# Designing a minibinder for ferroxidase

Target, a ferroxidase from Leotiomyceta: MPSPLAGAKPVDLTQAQYHDLADEFLDLVLAKFEEKQDEQGEIDVEYSSGVMTVKIPNLGVYIINKQPPNRQIWLSSPVSGPRRFDYVIVSDGQDEKQDSGMGDWICIRDGQKLTDILRKETGAVLDDPSSVRN

Starting binder: ELENLSSEEKRRYVEAQFEKFKSVVEEIYEENGDDIDEDEIWTVTVDGKTYRYTAEEIIDFVYGLSQYLKYAKGDDDSPFRFLRRFLEKR

In silico complex, binder last:
């Protein structure tokens, strides 16, 4: 059964909007894996020229890259294989003041969120608003 | 079997299969130009078995495999494992 997000419609991004959103997301991913690298010296993350590699013992190498012509992020996972992700507004932010932070990178084919795949496969938690007051 | 290959042998095997898949991607673009039907089914034969994938799947796989081949170093089996995973999904 496809998730409710399968077939969702990507936001129509300009090139500048795409780079802003993709860079913001990949900077968060980088920061998270750098934190893990500091805690577990066997994890090795590199990010250059829009291509991130994360070597994780026992899982292998993840490659996450920007794909600007398609306004996408592409993942090559040693666990689940290749996927493309589009930026999609998941919540109903139709109150005319859309916050760019309300979207997610979604694989349209199966509705999976890139953050969920990374969490499930690697344990990295990226979509928790770290500033949420507890 | 293939898992008993040395790292060097695994690399060469992957490079050979990469060229087969890359040739299919080239054919996809040659036949369709800018108007690719990414859902169209294309076939690739690996070790005598014929696999069926959409154009999108093959394009994405070839791109990913090319990145693994570019960034994997030394005894890193990542390109081999990425290929094996892609074939095993079928």
């Amino acid at each position: 059964m496809p998730s409710p997000l399968a077939g969702a419609k990507p936001v129509d991004l300009t090139q500048a909007q795409y780079h802003d959103l993709a860079d913001e997301f990949l900077d968060l991913v980088l920061a998270k894996f750098e934190e893990k690298q500091d805690e577990q010296g066997e994890i090795d993350v590199e990010y250059s020229s829009g291509v991130m590699t994360v070597k994780i013992p026992n899982l292998g190498v993840y490659i996450i890259n920007k794909q600007p012509p398609n306004r996408q992020i592409w993942l090559s996972s040693p666990v689940s294989g290749p996927r493309r992700f589009d930026y999609v507004i998941v919540s109903d932010g139709q109150d005319e003041k859309q916050d760019s932070g309300m979207g997610d990178w979604i694989c349209i084919r199966d509705g999976q969120k890139l953050t969920d795949i990374l969490r499930k496969e690697t344990g990295a938690v990226l979509d928790d608003p770290s500033s949420v007051r507890n | 079997e293939l898992e008993n290959l040395s790292s060097e042998e695994k690399r060469r095997y992957v490079e050979a299969q990469f060229e087969k898949f890359k040739s299919v991607v080239e054919e996809i673009y040659e036949e369709n130009g800018d108007d690719i039907d990414e859902d169209e089914i294309w076939t690739v034969t690996v070790d005598g078995k014929t696999y069926r994938y959409t154009a999108e799947e093959i394009i994405d796989f070839v791109y990913g495999l090319s990145q693994y081949l570019k960034y994997a170093k030394g005894d890193d089996d990542s390109p081999f494992r990425f290929l094996r995973r892609f074939l095993e999904k079928r």

Every structure and binding outcome here is a prediction from modelling, not a measurement.

## 1. Y63K+Y68I

Is this mutant predicted to bind more tightly or more loosely than the reference, meaning the best design so far?

Result: Much more loosely, with no reliable pose. In binder helix 2, Y63 hydrogen-bonds to target N65 and lies against W74, while Y68 covers target V61, I63 and S76 and bonds to the backbone. Removing both rings and their hydroxyls probably undermines this grip.

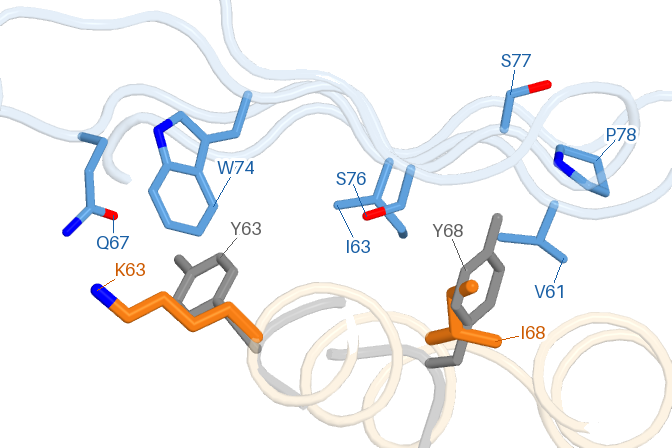
Y63K+Y68I near target V61, I63, W74 and S76, with old side chains gray, new ones orange and target residues blue. In every panel, a dashed line is a polar contact in that particular model; the description keeps to bonds found in a majority of the models.

## 2. E56W+K89Y

Is E56W+K89Y predicted to be the better binder?

Result: No, it is predicted to be worse. In helix 2, W56 trades a salt bridge with target R84 for contact with target R109. In helix 3, Y89 loses lysine's hydrogen bond to the target S80 backbone. Binder E38 also releases target R84, so lost polar pairings may explain the decline.

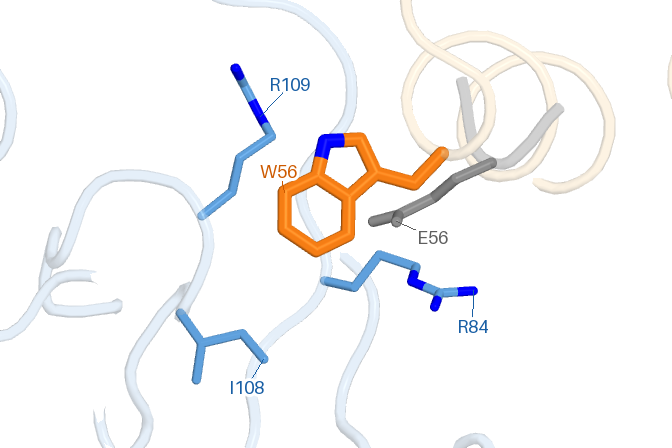
E56W near target R84, I108 and R109.

## 3. Y68W+Y71K

Does Y68W+Y71K strengthen the binder's hold?

Result: No, predicted binding gets far weaker, and the placement becomes uncertain. Tryptophan may be too bulky for Y68's site, while lysine puts a charge where binder Y71 rests on target V51 and T53. Either could be responsible.

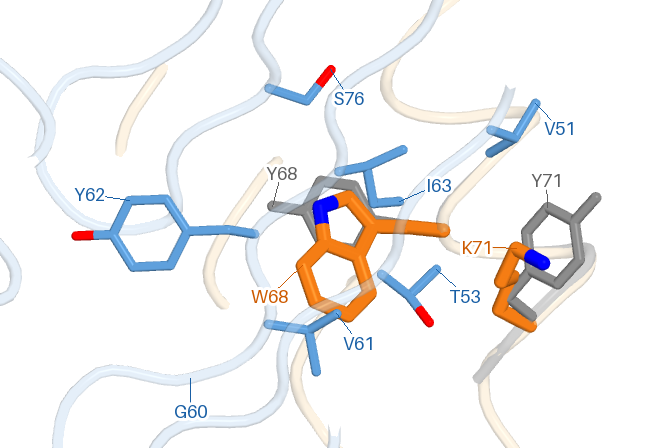
Y68W+Y71K laid onto the earlier pose, near target V51, T53, V61, I63 and S76.

## 4. F82I

Would you expect F82I to give a stronger or weaker binder?

Result: Much weaker in the model, which finds no dependable pose. F82, in binder helix 3, sits against target S76, G81 and P82. Isoleucine is also hydrophobic, so the ring's reach and flat shape probably matter.

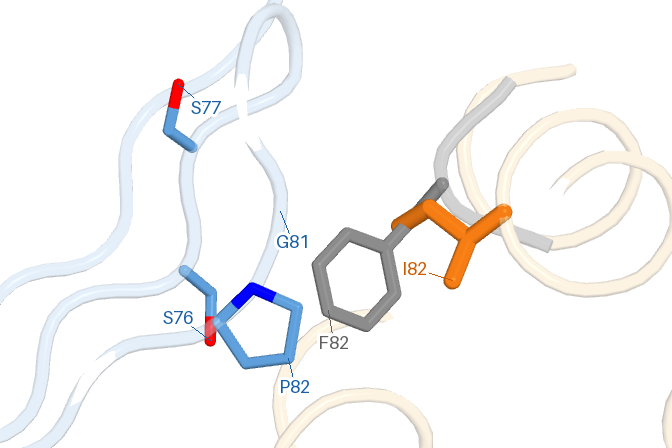
F82I near target S76, G81 and P82.

## 5. F82V+R85Y

How does F82V+R85Y compare with the reference?

Result: It is predicted to fall far short, without a settled pose. Valine is smaller still than isoleucine, and tyrosine replaces the binder arginine that hydrogen-bonds to the target V79 backbone. Losing the F82 ring could suffice, leaving R85's importance unresolved.

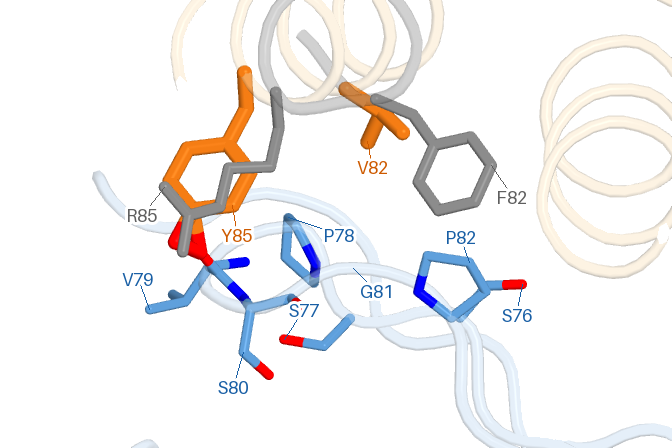
F82V+R85Y near target S76 and the loop from P78 to G81.

## 6. N32Q+S78T

How is N32Q+S78T expected to bind?

Result: Much more tightly, by prediction, so both substitutions enter the reference. In helix 3, T78 keeps serine's contact with target V61 and adds a hydrogen bond to its backbone. Binder Q67 also gains one to target N65. Position 32, in helix 1, has no steady target contact, making threonine the likelier, though unproven, cause.

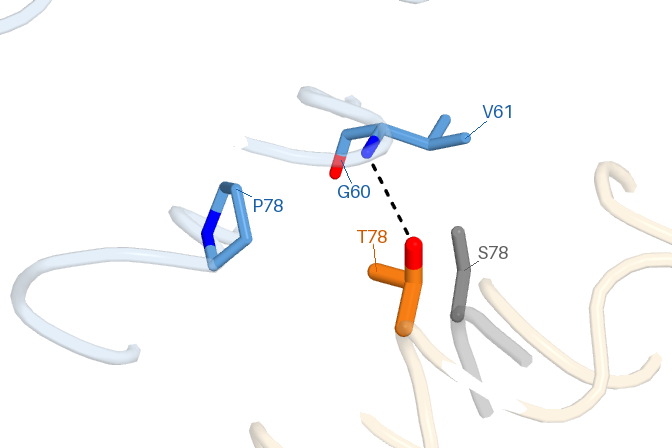
S78T near target G60, V61 and P78.

## 7. N4K+T78S

Does the model have N4K+T78S binding more tightly or more loosely?

Result: Far more loosely. Binder S78 only grazes target V61, and the backbone hydrogen bond disappears. Loop position 4 makes no lasting target contact, so this reversal supports the idea that threonine's methyl group helps seat helix 3.

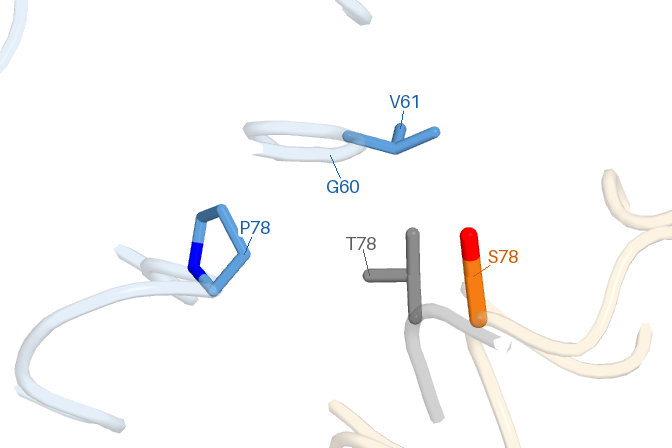
T78S near target G60, V61 and P78.

## 8. G64Y

Is G64Y predicted to improve on the reference?

Result: Yes, it is predicted to be better and becomes the reference. Glycine in binder helix 2 scarcely reaches target S76. Tyrosine spreads across target I63, N65, W74, L75 and S76, hydrogen-bonding to N65 and the backbone of W74 and L75. The pose shifts, and the large, polar-tipped ring appears to fill unused space.

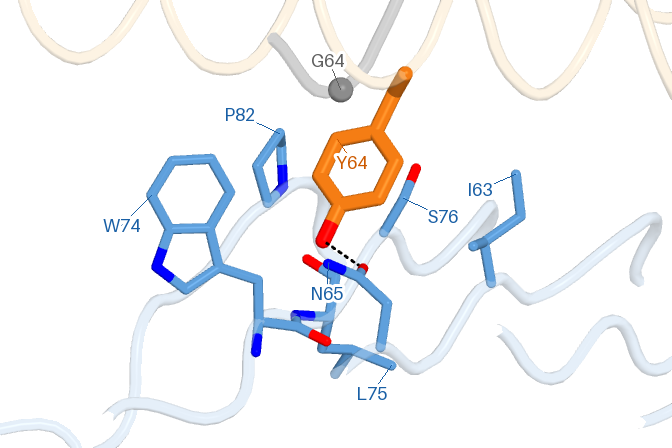
G64Y near target I63, N65, W74, L75 and S76.

## 9. Q67L+Y68F

Does Q67L+Y68F tighten the interaction?

Result: No, predicted binding weakens greatly. Binder L67 touches target I63 just as glutamine does. F68 still packs but cannot form tyrosine's hydrogen bonds to target S76 and the V61 backbone. Two salt bridges elsewhere also vanish. The missing hydroxyl is a plausible cause, though it is not tested alone.

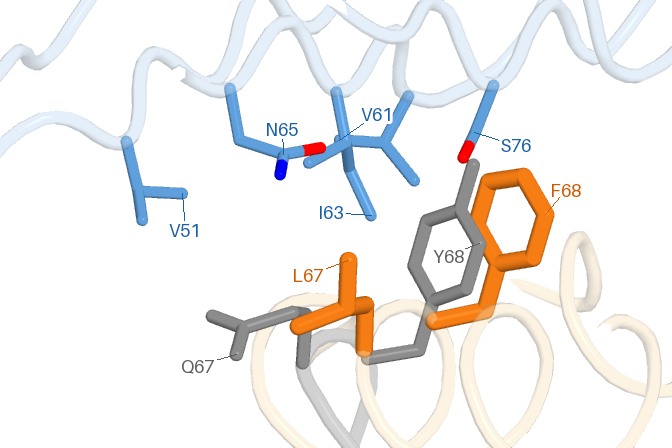
Q67L+Y68F near target V61, I63 and S76.

## 10. D60F+Y68F

Would D60F+Y68F make a stronger or weaker binder?

Result: A far weaker one is predicted, with no trustworthy pose. Besides removing the Y68 hydroxyl, this mutant takes away the helix 2 aspartate that touches target W74 and forms a salt bridge with target R84. Both losses may contribute.

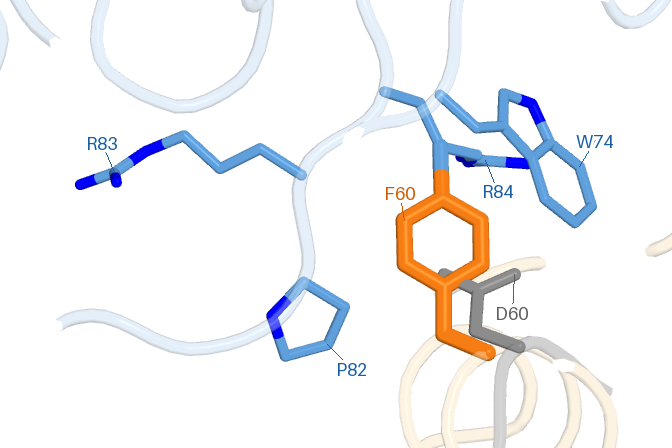
D60F near target W74, P82 and R84.

## 11. R90K

How does R90K affect the binder?

Result: It is predicted to roughly match the reference and is not kept. The binder's last residue stays positive and has no steady target contact in either form, so little change is understandable.

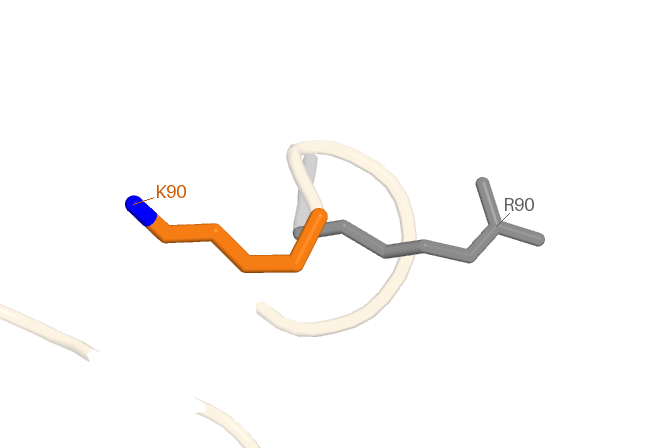
R90K, with no target residue close enough to be drawn.

## 12. Y64M

How does Y64M bind relative to the reference?

Result: Much more weakly in the model. The pose shifts, with binder M64 lying against target S76, S77, G81 and P82. Tyrosine's hydrogen bonds to target N65, W74 and L75 are gone, suggesting that flexible hydrophobic bulk cannot replace a ring and hydroxyl here.

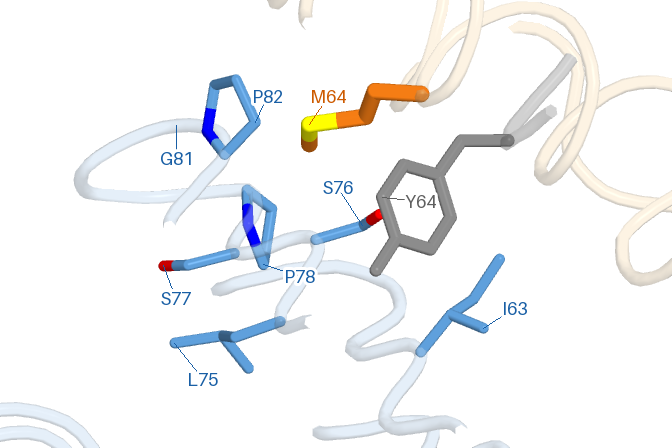
Y64M near target I63, L75, S76, G81 and P82.

## 13. E56L+D60P

Should we expect tighter or looser binding from E56L+D60P?

Result: Far looser binding is predicted, and the pose is unresolved. Binder E56 now pairs with target R109 and D60 with target R84, and both charges are removed. Proline may also distort helix 2.

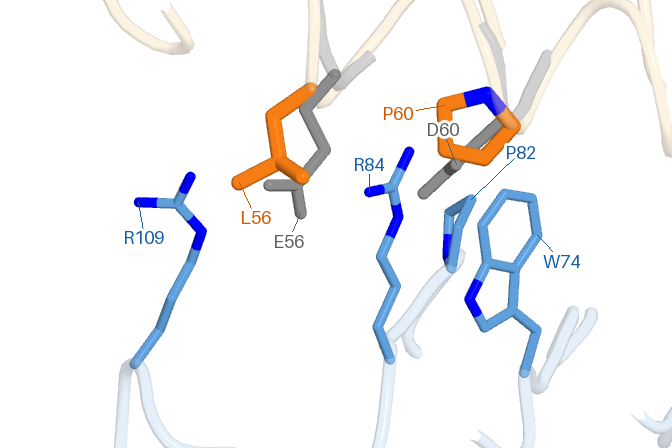
E56L+D60P laid onto the earlier pose, near target W74, P82, R84 and R109.

## 14. Q67M

Is Q67M predicted to be the better binder?

Result: Yes, it is predicted to be better and takes over as the reference. In binder helix 2, methionine keeps glutamine's contact with target I63 and also reaches target V51. A long nonpolar side chain probably suits these two hydrophobic strand residues better than an amide does.

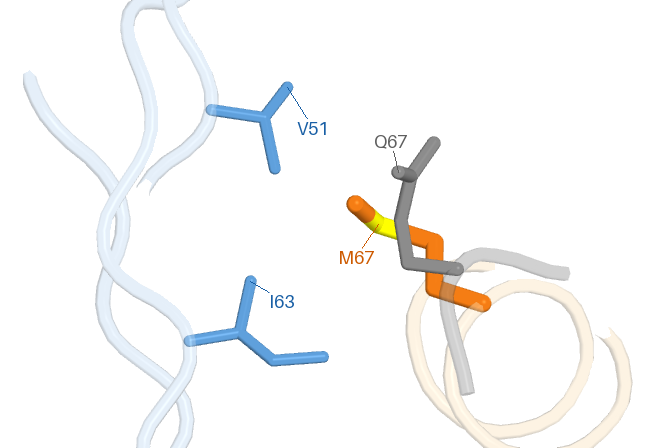
Q67M near target V51 and I63.

## 15. E56F

Does E56F give the binder a firmer hold?

Result: No, the predicted hold is much weaker. Binder F56 still touches target R84 and R109 but cannot form the salt bridge to R109. Together with the tryptophan and leucine mutants, this suggests that the site needs negative charge more than packing.

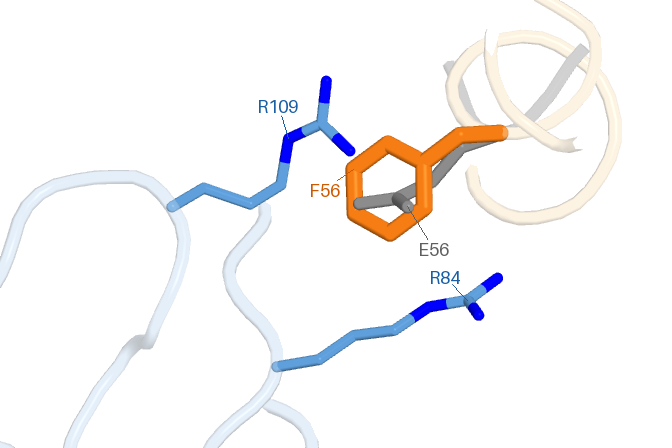
E56F near target R84 and R109.

## 16. D60K

With D60K, would you call the binder stronger or weaker?

Result: Far weaker, according to the model, which offers no convincing pose. Binder D60 touches target P82 and pairs with target R84. Lysine breaks that salt bridge and probably repels the arginine.

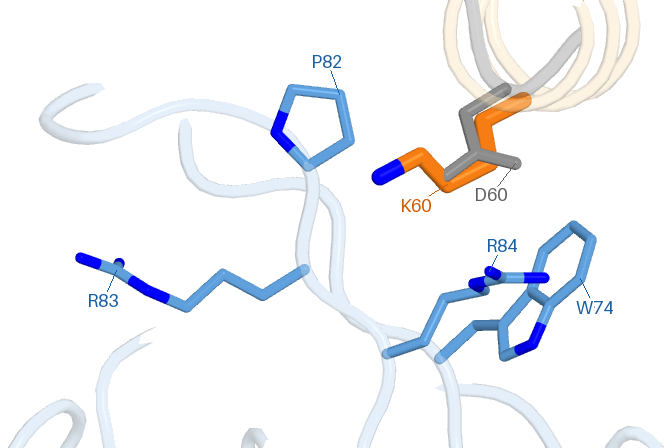
D60K near target W74, P82 and R84.

## 17. T78V

How does T78V measure up to the reference?

Result: It is predicted to do much worse. Both residues touch target V61, and T78 shows no hydrogen bond to the target in this reference. Binder F82 loses contact with target P82, but the contacts do not fully explain the drop. Given the serine mutant, threonine's hydroxyl and methyl may both matter.

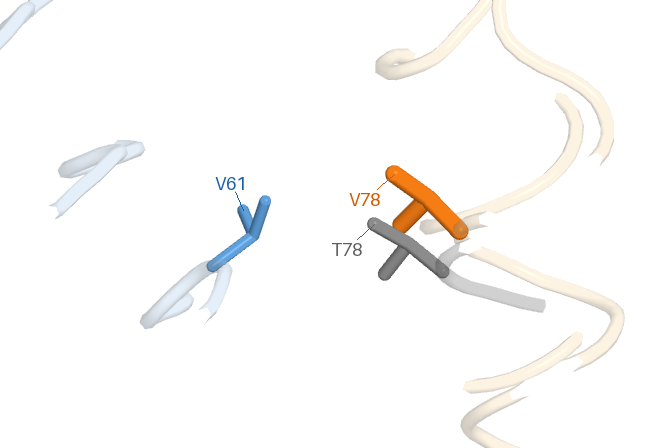
T78V near target V61.

## The best design and what the target favors

The best design carries N32Q+G64Y+Q67M+S78T. It is predicted to bind far better than the start, with a confidently modelled interface.

Final binder: ELENLSSEEKRRYVEAQFEKFKSVVEEIYEEQGDDIDEDEIWTVTVDGKTYRYTAEEIIDFVYYLSMYLKYAKGDDDTPFRFLRRFLEKR

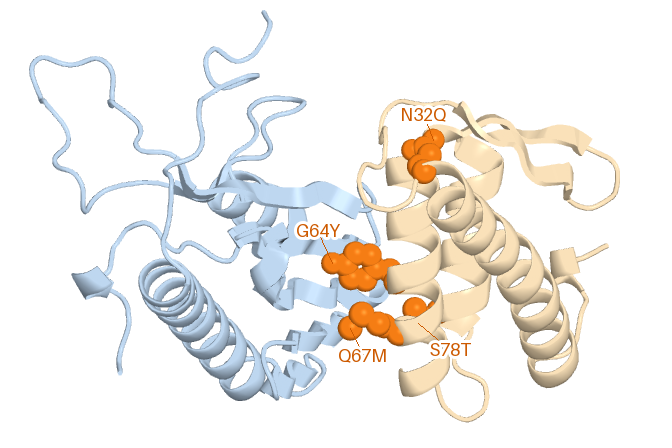
The final complex, with the target pale blue, the binder pale orange and side chains that differ from the start as orange spheres.

The predictions favor a binder whose helix 2 covers the target's strands with rings that also form hydrogen bonds. Tyrosine at binder position 64, bonding to target N65, W74 and L75, is the clearest case. Binder Y63, Y68 and Y71 also line this surface, although they are only tested in double mutants. Methionine suits position 67, over target V51 and I63.

In helix 3, the predictions favor threonine at 78 against target V61 and phenylalanine at 82 against target P82. Acidic residues at binder positions 56 and 60 pair with target R109 and R84, supported by binder D39 and E38.

They argue against hydrophobic or positive replacements for E56 and D60, swapping interface rings for aliphatic side chains, and probably removing the Y68 hydroxyl. At position 78, even threonine's close relatives, serine and valine, are best avoided.